User: The target is N-(5'-phosphoribosyl)anthranilate isomerase from Enterococcus, an enzyme of tryptophan biosynthesis, and the binder is a nanobody.

Target sequence: MSKIKFCGIQPDSDLDYINQLAPDYIGMVFAPKSKRVVTFEEAKKISQTLKPEITRVGVFVDAPESLIAKLVNNQVIQVIQLHGAEDEATIRHYQQTLKIPVIKAFGIQTPDDVKKAIQSSADYLLFDYKVAGSGKTFDWRYIQEVKRNYFLAGGINSENLKDALSLNPYAIDLSSAIETNGRKDNQKMTTIINIMRG

Starting nanobody: QVQLQESGGGLVQPGGSLRLSCAASGDISSFAFLGWYRQSPGKQRELVATIKAAGSTLHVYSVKGRFTISRENAKNAWYLQMNSLKPEDTGVYYCHAFDRDLSNSWGQGTQVTVSS

Folding the sequences together gives this model.
């Protein structure tokens, strides 16, 4: 049964409601250009408020090592998601020095993108549409034969969720599809939970 | 999945000490995080202390200087030494392990009661 990740959690998110829904993962974005970026102190408060059963994923785009290490060492995040151009040496570096799981995101547009991704040393893959934040999906036929554990992201919403689940991903990763006016929407999050757990 | 069992809880007077132990059914050397959480009546479970595979520890502010987390990989165990106990430390203490396969393991909990 696929796991659920709600990404882009911010200080104005309804954390009490998210606690009640109990997704498997939440994502906090530390990329400066993101609409959903959080500071260290904001992320610390979110992590302190959320139930410990919810795993905290830090989402980075070519971030400085000092930021990632600070977040891990302060127990603000438990998992590193590298969503930029980070190379294999960077992935292995974090695995060796911080000794926590690393997710590497890959933008998918062609079958060759998938072939590259499955060679990665990351603990988990994440498949996203090539243009991040577009709300579009890629052709999911490209990943039907993938045997690696992966998070499936990019354009997933309540209308296509059952098709995404049919691929048996490790996890479904949602961001904009569970928002209204840039804020996490309680009813949209509830709809996703009911489909995945009902 | 690794099974966890707490021991060492009990009733103690303010200012007293207890040592909690968590025994794991399997190898703990590769776990990313080992920890202790507690739950006071009417509240959600909260972090007390963690020790990472990389060796560093974190203790929350309310227990700094009084509690110490430690681990013994050879025995598949970790510990919480609790000194200078206060009534607000009363609660059910749970051991926790987070593995690189993204799994969370929890113990059943052990009661700690600090009674004046």
């Amino acid at each position: 049964m696929s796991k659920i990740k709600f990404c882009g959690i911010q200080p104005d998110s309804d954390l009490d409601y998210i606690n009640q829904l109990a997704p498997d993962y939440i994502g906090m974005v530390f990329a400066p250009k993101s609409k959903r970026v959080v500071t260290f102190e904001e992320a610390k408060k979110i992590s302190q408020t959320l139930k410990p059963e919810i795993t905290r994923v830090g989402v980075f785009v070519d971030a400085p090592e000092s930021l990632i290490a600070k977040l891990v060492n302060n127990q603000v995040i438990q998992v590193i998601q590298l969503h930029g151009a980070e190379d294999e040496a960077t992935i292995r570096h974090y695995q060796q020095t911080l000794k926590i799981p690393v997710i590497k995101a890959f933008g998918i547009q062609t079958p060759d993108d998938v072939k590259k991704a499955i060679q990665s040393s990351a603990d988990y893959l994440l498949f996203d549409y090539k243009v991040a934040g577009s709300g579009k999906t890629f052709d999911w036929r490209y990943i039907q034969e993938v045997k690696r554990n992966y998070f499936l992201a990019g354009g997933i919403n309540s209308e296509n969720l059952k098709d995404a689940l049919s691929l048996n991903p490790y996890a479904i990763d949602l961001s904009s599809a569970i928002e209204t006016n840039g804020r996490k929407d309680n009813q949209k999050m509830t709809t996703i939970i009911n489909i995945m757990r009902g | 999945q690794v099974q966890l069992q707490e021991s060492g809880g009990g009733l103690v007077q303010p200012g007293g000490s207890l040592r909690l132990s968590c025994a794991a059914s399997g190898d703990i050397s590769s776990f990313a995080f080992l920890g202790w959480y507690r739950q006071s009546p009417g509240k959600q479970r909260e972090l007390v202390a963690t020790i990472k595979a990389a060796g560093s520890t974190l203790h929350v502010y309310s227990v700094k200087g009084r509690f110490t987390i430690s681990r013994e990989n050879a025995k598949n165990a970790w510990y919480l030494q609790m000194n200078s106990l206060k009534p607000e430390d009363t609660g059910v203490y749970y051991c926790h392990a987070f593995d690189r396969d993204l799994s969370n393991s929890w113990g059943q909990g052990t009661q700690v009661t600090v009674s004046s």

Where on the target is the site?

Model: It spans strand residues such as Y25, T55, V79, Y124 and F151, loop residues such as P52, Q75, Q78 and K99 to P101, and parts of nearby helices. Numbering is sequential along each chain, without an antibody numbering scheme. All structures and effects on binding here are computed judgments of a modelled interface, not measurements.

User: Taking the starting nanobody as the template, what does L102F in CDR3 do?

Model: It is predicted to impair binding severely. The binder's L102 nestles among the target's Y25, V79, P101, Y124, F151 and Y170, a largely aromatic, hydrophobic pocket. With phenylalanine, the complex cannot be modelled reliably. The larger, rigid ring may fit poorly, and the template keeps leucine.

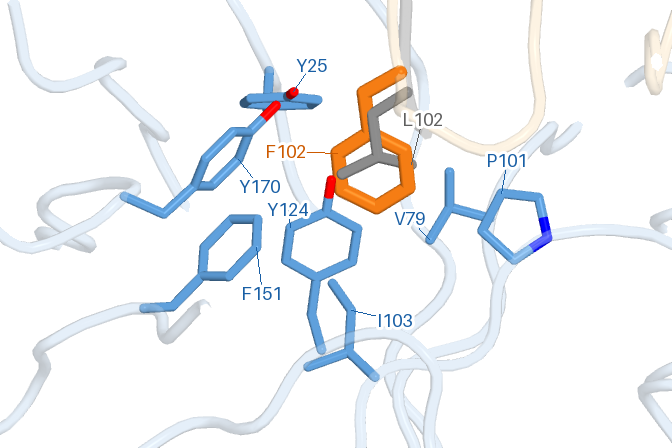
L102F near the target's Y25, Y124, F151 and Y170, with the old side chain gray, the new one orange and target residues blue. Throughout, dashed lines are the polar contacts of just the one model drawn; the text goes by what most predictions agree on, which may be fewer bonds.

User: What about A53E in CDR2?

Model: This variant is inferior by the score, so alanine stays. Both side chains lie against the target's K99, but glutamate forms no salt bridge with it, and the binder's R100 now touches that lysine too. Perhaps the carboxylate gives up water without gaining a partner.

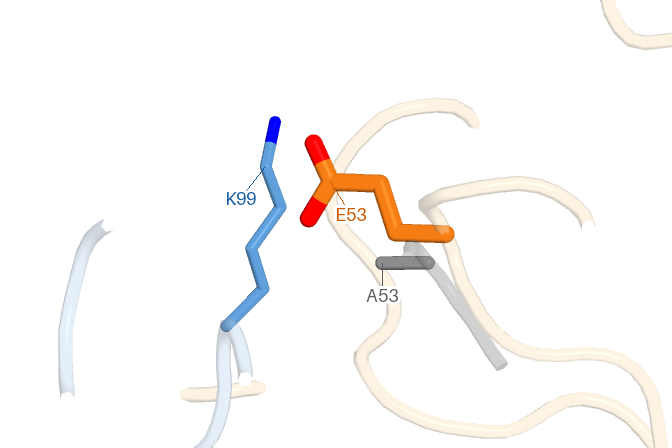
A53E beside the target's K99.

User: And L58F, also in CDR2?

Model: It is predicted to improve binding, and the variant becomes the template. Leucine and phenylalanine both rest on the target's N74 and Q75. With the partners unchanged, a plausible explanation is that a flat ring covers these amide-bearing residues more fully.

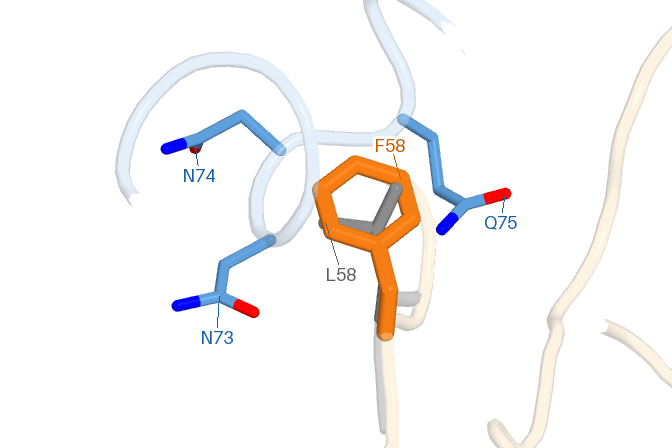
L58F with the target's N73, N74 and Q75.

User: How does F98Y in CDR3 fare?

Model: The substitution is predicted to be very harmful and is not kept. The binder's F98 sits against the target's T55, Q78, V79 and P101, whereas the tyrosine variant has no trustworthy placement. Only a hydroxyl is added, which suggests that the ring's tip has little room or no hydrogen-bonding partner.

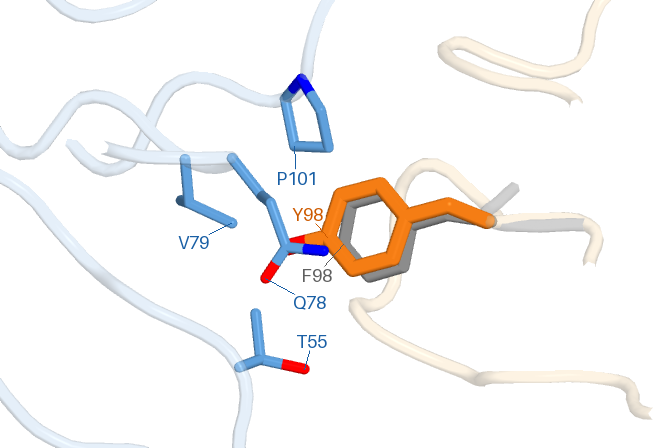
F98Y laid onto the earlier design's pose, with the target's T55, Q78, V79 and P101.

User: What happens with D101N in the same loop?

Model: It is predicted to be harmless, with no real gain, so the template stands. Aspartate and asparagine both hydrogen-bond to the target's Y124 through their own backbone. That probably explains why removing the side chain's charge matters so little.

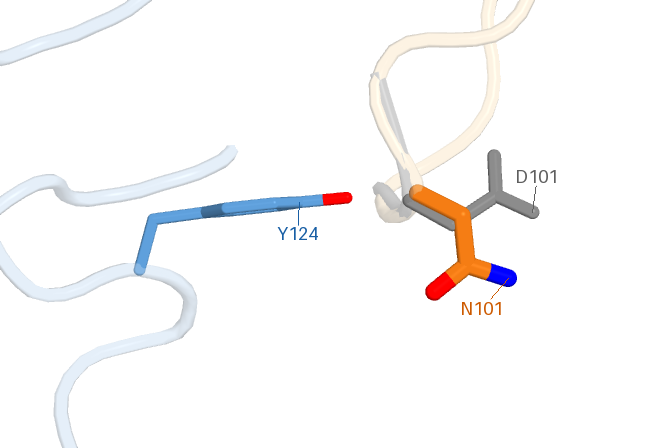
D101N next to the target's Y124.

User: What does L102F do now that the template carries L58F?

Model: Again it is far inferior by the score, and leucine stays. This time there is a modelled pose, in which phenylalanine keeps all of leucine's partners and also reaches the target's I103. The contacts alone do not explain the loss, though crowding might. Touching more residues need not mean a better fit.

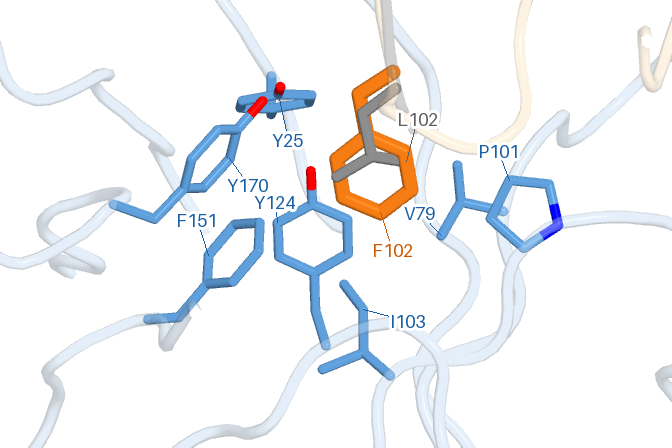
L102F among the target's Y25, V79, P101, I103, Y124, F151 and Y170.

User: What is the effect of F33W in CDR1?

Model: Binding is predicted to be sharply impaired, and the variant is set aside. The binder's F33 touches the target's Q75, Q78 and I100, while tryptophan retains only Q78 and I100. Its double ring may be too bulky to settle between these residues.

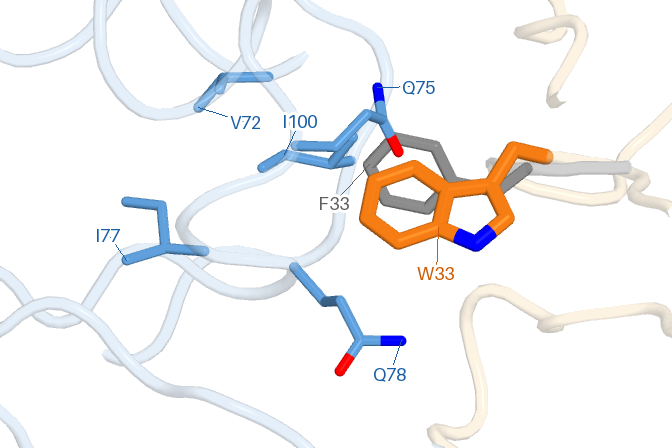
F33W with the target's Q75, Q78 and I100.

User: And L102K, back in CDR3?

Model: This is predicted to be very harmful, so the template is unchanged. Leucine's contacts with the target's aromatic pocket give way to a complex too uncertain to interpret. Burying a charged amine there would probably be costly. Together with phenylalanine, this suggests that the pocket is selective for both shape and nonpolar character.

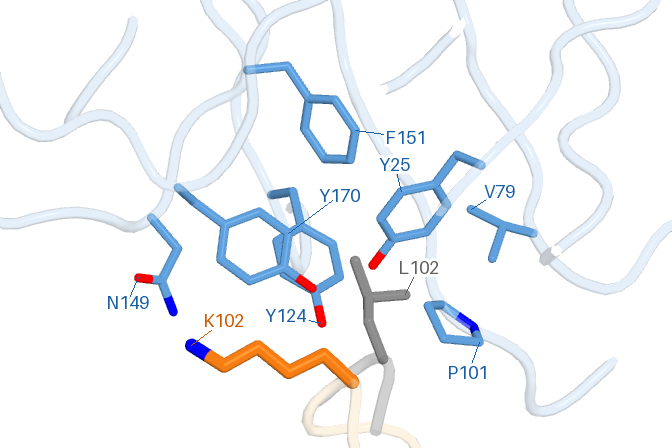
L102K near the target's Y25, Y124, F151 and Y170.

User: How does F33Y compare with the template?

Model: It is inferior by the score, though less so than tryptophan, and is not adopted. Tyrosine keeps phenylalanine's contacts with the target's Q75, Q78 and I100, so no lost partner accounts for the result. The hydroxyl may add bulk where space is short.

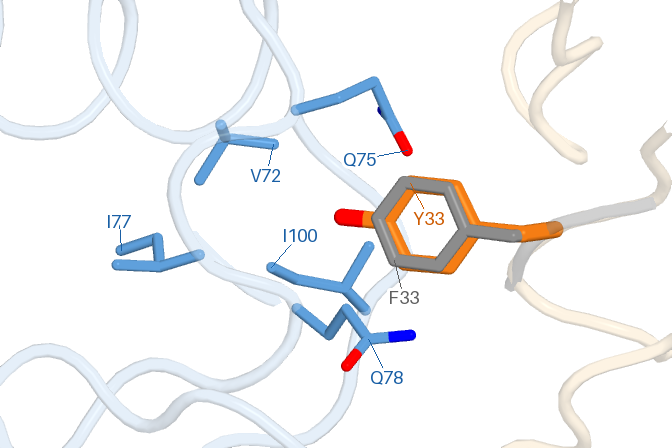
F33Y with the target's Q75, Q78 and I100.

User: What about F33I?

Model: It is predicted to improve binding greatly and joins L58F in the template. Of phenylalanine's three target partners, isoleucine keeps only Q78. Meanwhile the binder's K52 comes to lie against the target's V72, hydrogen-bonding to its backbone and to Q75.

The results at position 33 follow size: tryptophan fares worst, then tyrosine, then phenylalanine, and isoleucine best. A smaller side chain may let neighbouring CDR2 settle closer. Losing the Q75 contact cannot by itself explain the tryptophan result, since isoleucine loses it too.

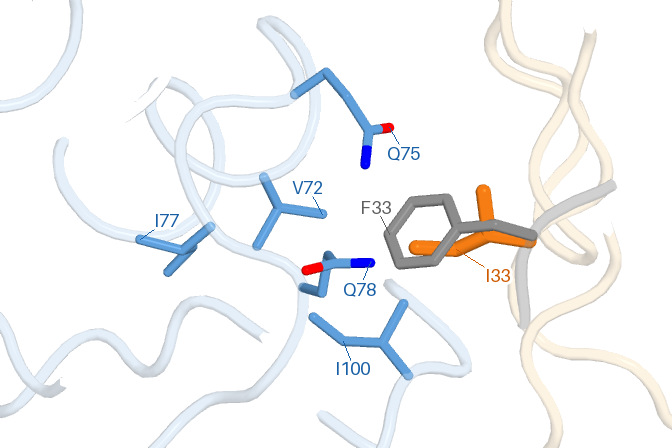
F33I near the target's V72, Q75, Q78 and I100.

User: What does N104H in CDR3 do?

Model: By the score it is about level with the template, which keeps asparagine. The binder's N104 only grazes the target's T55 in this template, and histidine makes a hydrogen bond to it. That bond may merely replace one to water, bringing little net gain.

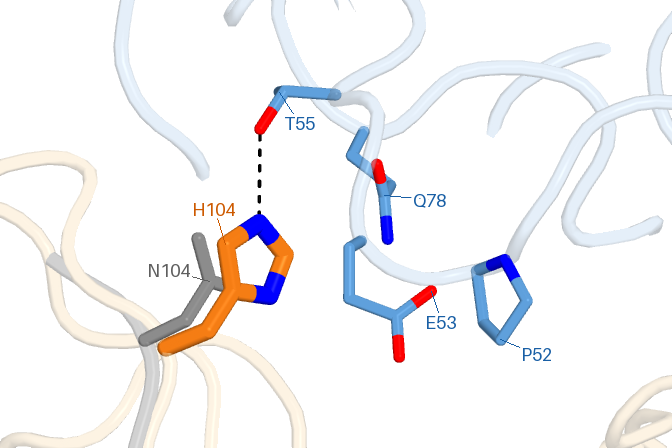
N104H with the target's P52, E53, T55 and Q78.

User: And A32R in CDR1?

Model: A large impairment of binding is predicted, so alanine remains. The binder's A32 rests its methyl group on the target's I100, while arginine leaves no dependable pose. A long, charged side chain probably suits this close, nonpolar contact poorly, and the target's nearby K99 could repel it.

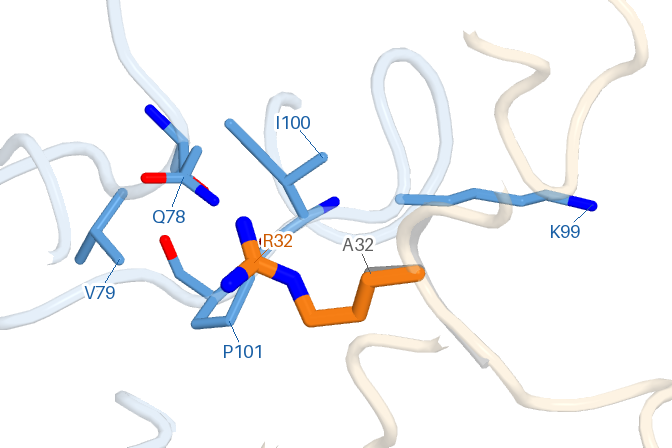
A32R laid onto the earlier design's pose, near the target's K99, I100 and P101.

User: How does R100Y in CDR3 turn out?

Model: It is far inferior by the score and is dropped. In the current template, the binder's R100 forms a salt bridge with the target's D123. The variant docks differently, with Y100 against the target's A31, P32, K33 and S34. These contacts belong to another pose, and the shift suggests that arginine helps hold the template in place.

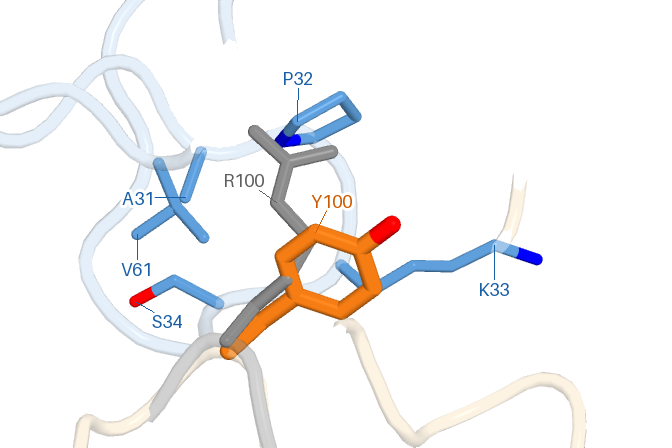
R100Y with the old binder laid onto the new pose, near the target's A31, P32, K33 and S34.

User: What about A54S in CDR2?

Model: The substitution is predicted to be harmless but no help, and is not carried forward. The binder's A54 touches the target's L98 and K99, and serine keeps only L98. The position seems to tolerate a small polar group.

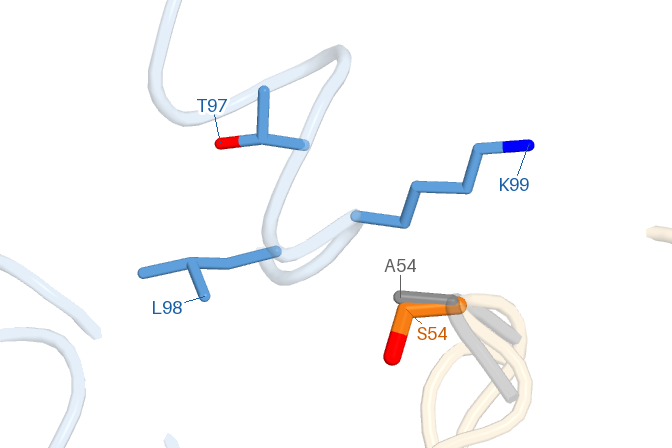
A54S beside the target's T97, L98 and K99.

User: What is the effect of D101R?

Model: Predicted binding is essentially unchanged, so aspartate stays. The backbone hydrogen bond to the target's Y124 persists. Elsewhere, the binder's L102 regains contact with the target's V79, and its N104 hydrogen-bonds to T55, with no evident benefit. Negative, neutral and positive side chains all fare alike at 101, which points to the backbone as the working part.

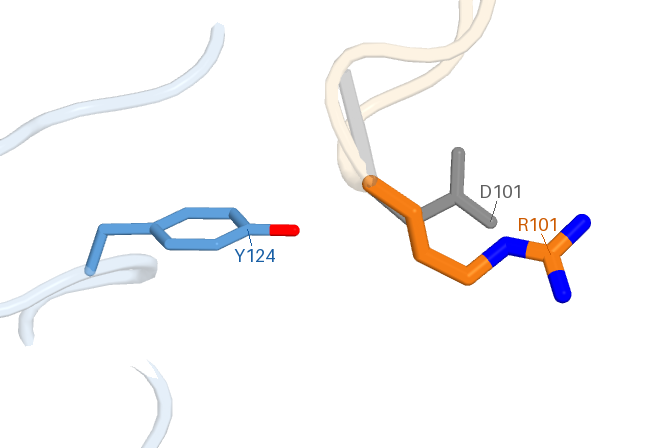
D101R next to the target's Y124.

User: And R100E?

Model: It is predicted to be very harmful, and the template retains arginine. Glutamate cannot reproduce the salt bridge to the target's D123, and no credible pose emerges. Like charges could repel, but uncharged tyrosine also fares badly, so the loss of arginine is the likelier common cause.

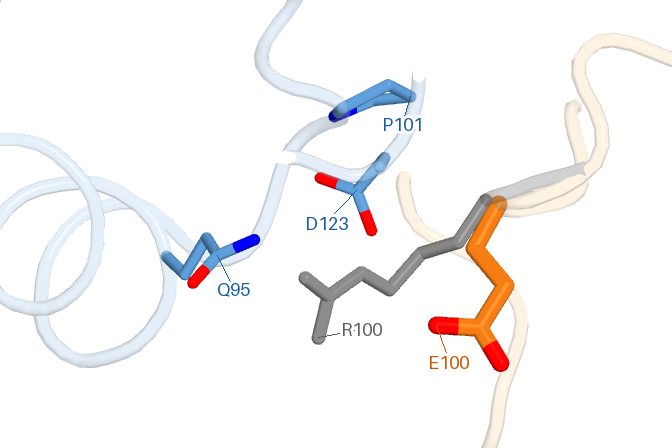
R100E laid onto the earlier design's pose, with the target's Q95, P101 and D123.

User: What does K52L in CDR2 do?

Model: This variant is superior by the score and becomes the template. Lysine's hydrogen bonds to the target's V72 backbone and Q75 disappear, and leucine only brushes V72, N73 and Q75. The binder also loses L47's contact and T50's hydrogen bond, both with the target's Q75.

The contacts do not explain the gain, although lysine's bonds may not have repaid the cost of partly burying its charge. The result also cautions against crediting those bonds for the benefit of F33I.

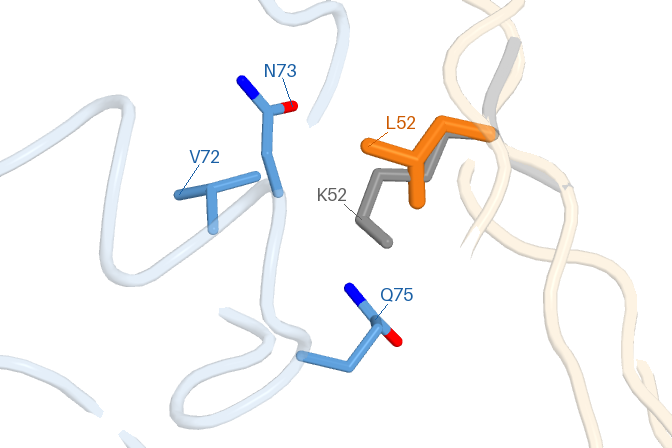
K52L with the target's V72, N73 and Q75.

User: Which design is best overall?

Model: The nanobody carrying F33I/K52L/L58F, which is far superior to the start by the score and has a confidently predicted interface.

Final sequence: QVQLQESGGGLVQPGGSLRLSCAASGDISSFAILGWYRQSPGKQRELVATILAAGSTFHVYSVKGRFTISRENAKNAWYLQMNSLKPEDTGVYYCHAFDRDLSNSWGQGTQVTVSS

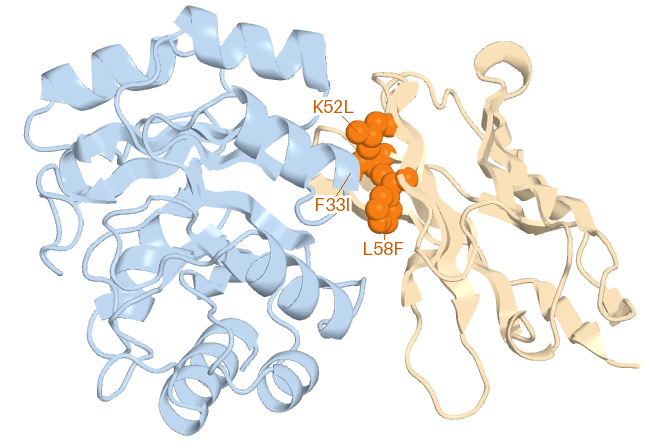
The whole final complex, with the target pale blue, the binder pale orange and side chains that differ from the start as orange spheres.

User: So what does this target want from a binder?

Model: The predictions favor two hydrophobic anchors in CDR3: leucine at 102, in the target's pocket of Y25, Y124, F151 and Y170, and phenylalanine at 98, against T55, Q78, V79 and P101. They also favor arginine at 100, although its salt bridge to the target's D123 is not evident in the final model.

Around the target's V72 to Q78, they favor nonpolar binder residues: a compact isoleucine at 33, leucine at 52 and a phenylalanine ring at 58. Near the target's K99 and I100, alanine is preferred at 32 and 53 over the charged replacements tried. Binder positions 54, 101 and 104 appear more tolerant. In the framework, Y37, R45 and W106 surround the target's P52, and R45 pairs with E53, but no variant tests their importance.

The changes to avoid, by these predictions, are an aromatic ring or lysine at 102, a hydroxyl on the ring at 98, aromatic bulk at 33, arginine at 32, glutamate at 53, and tyrosine or glutamate at 100. Side chains of suitable size and polarity appear to matter more here than extra contacts.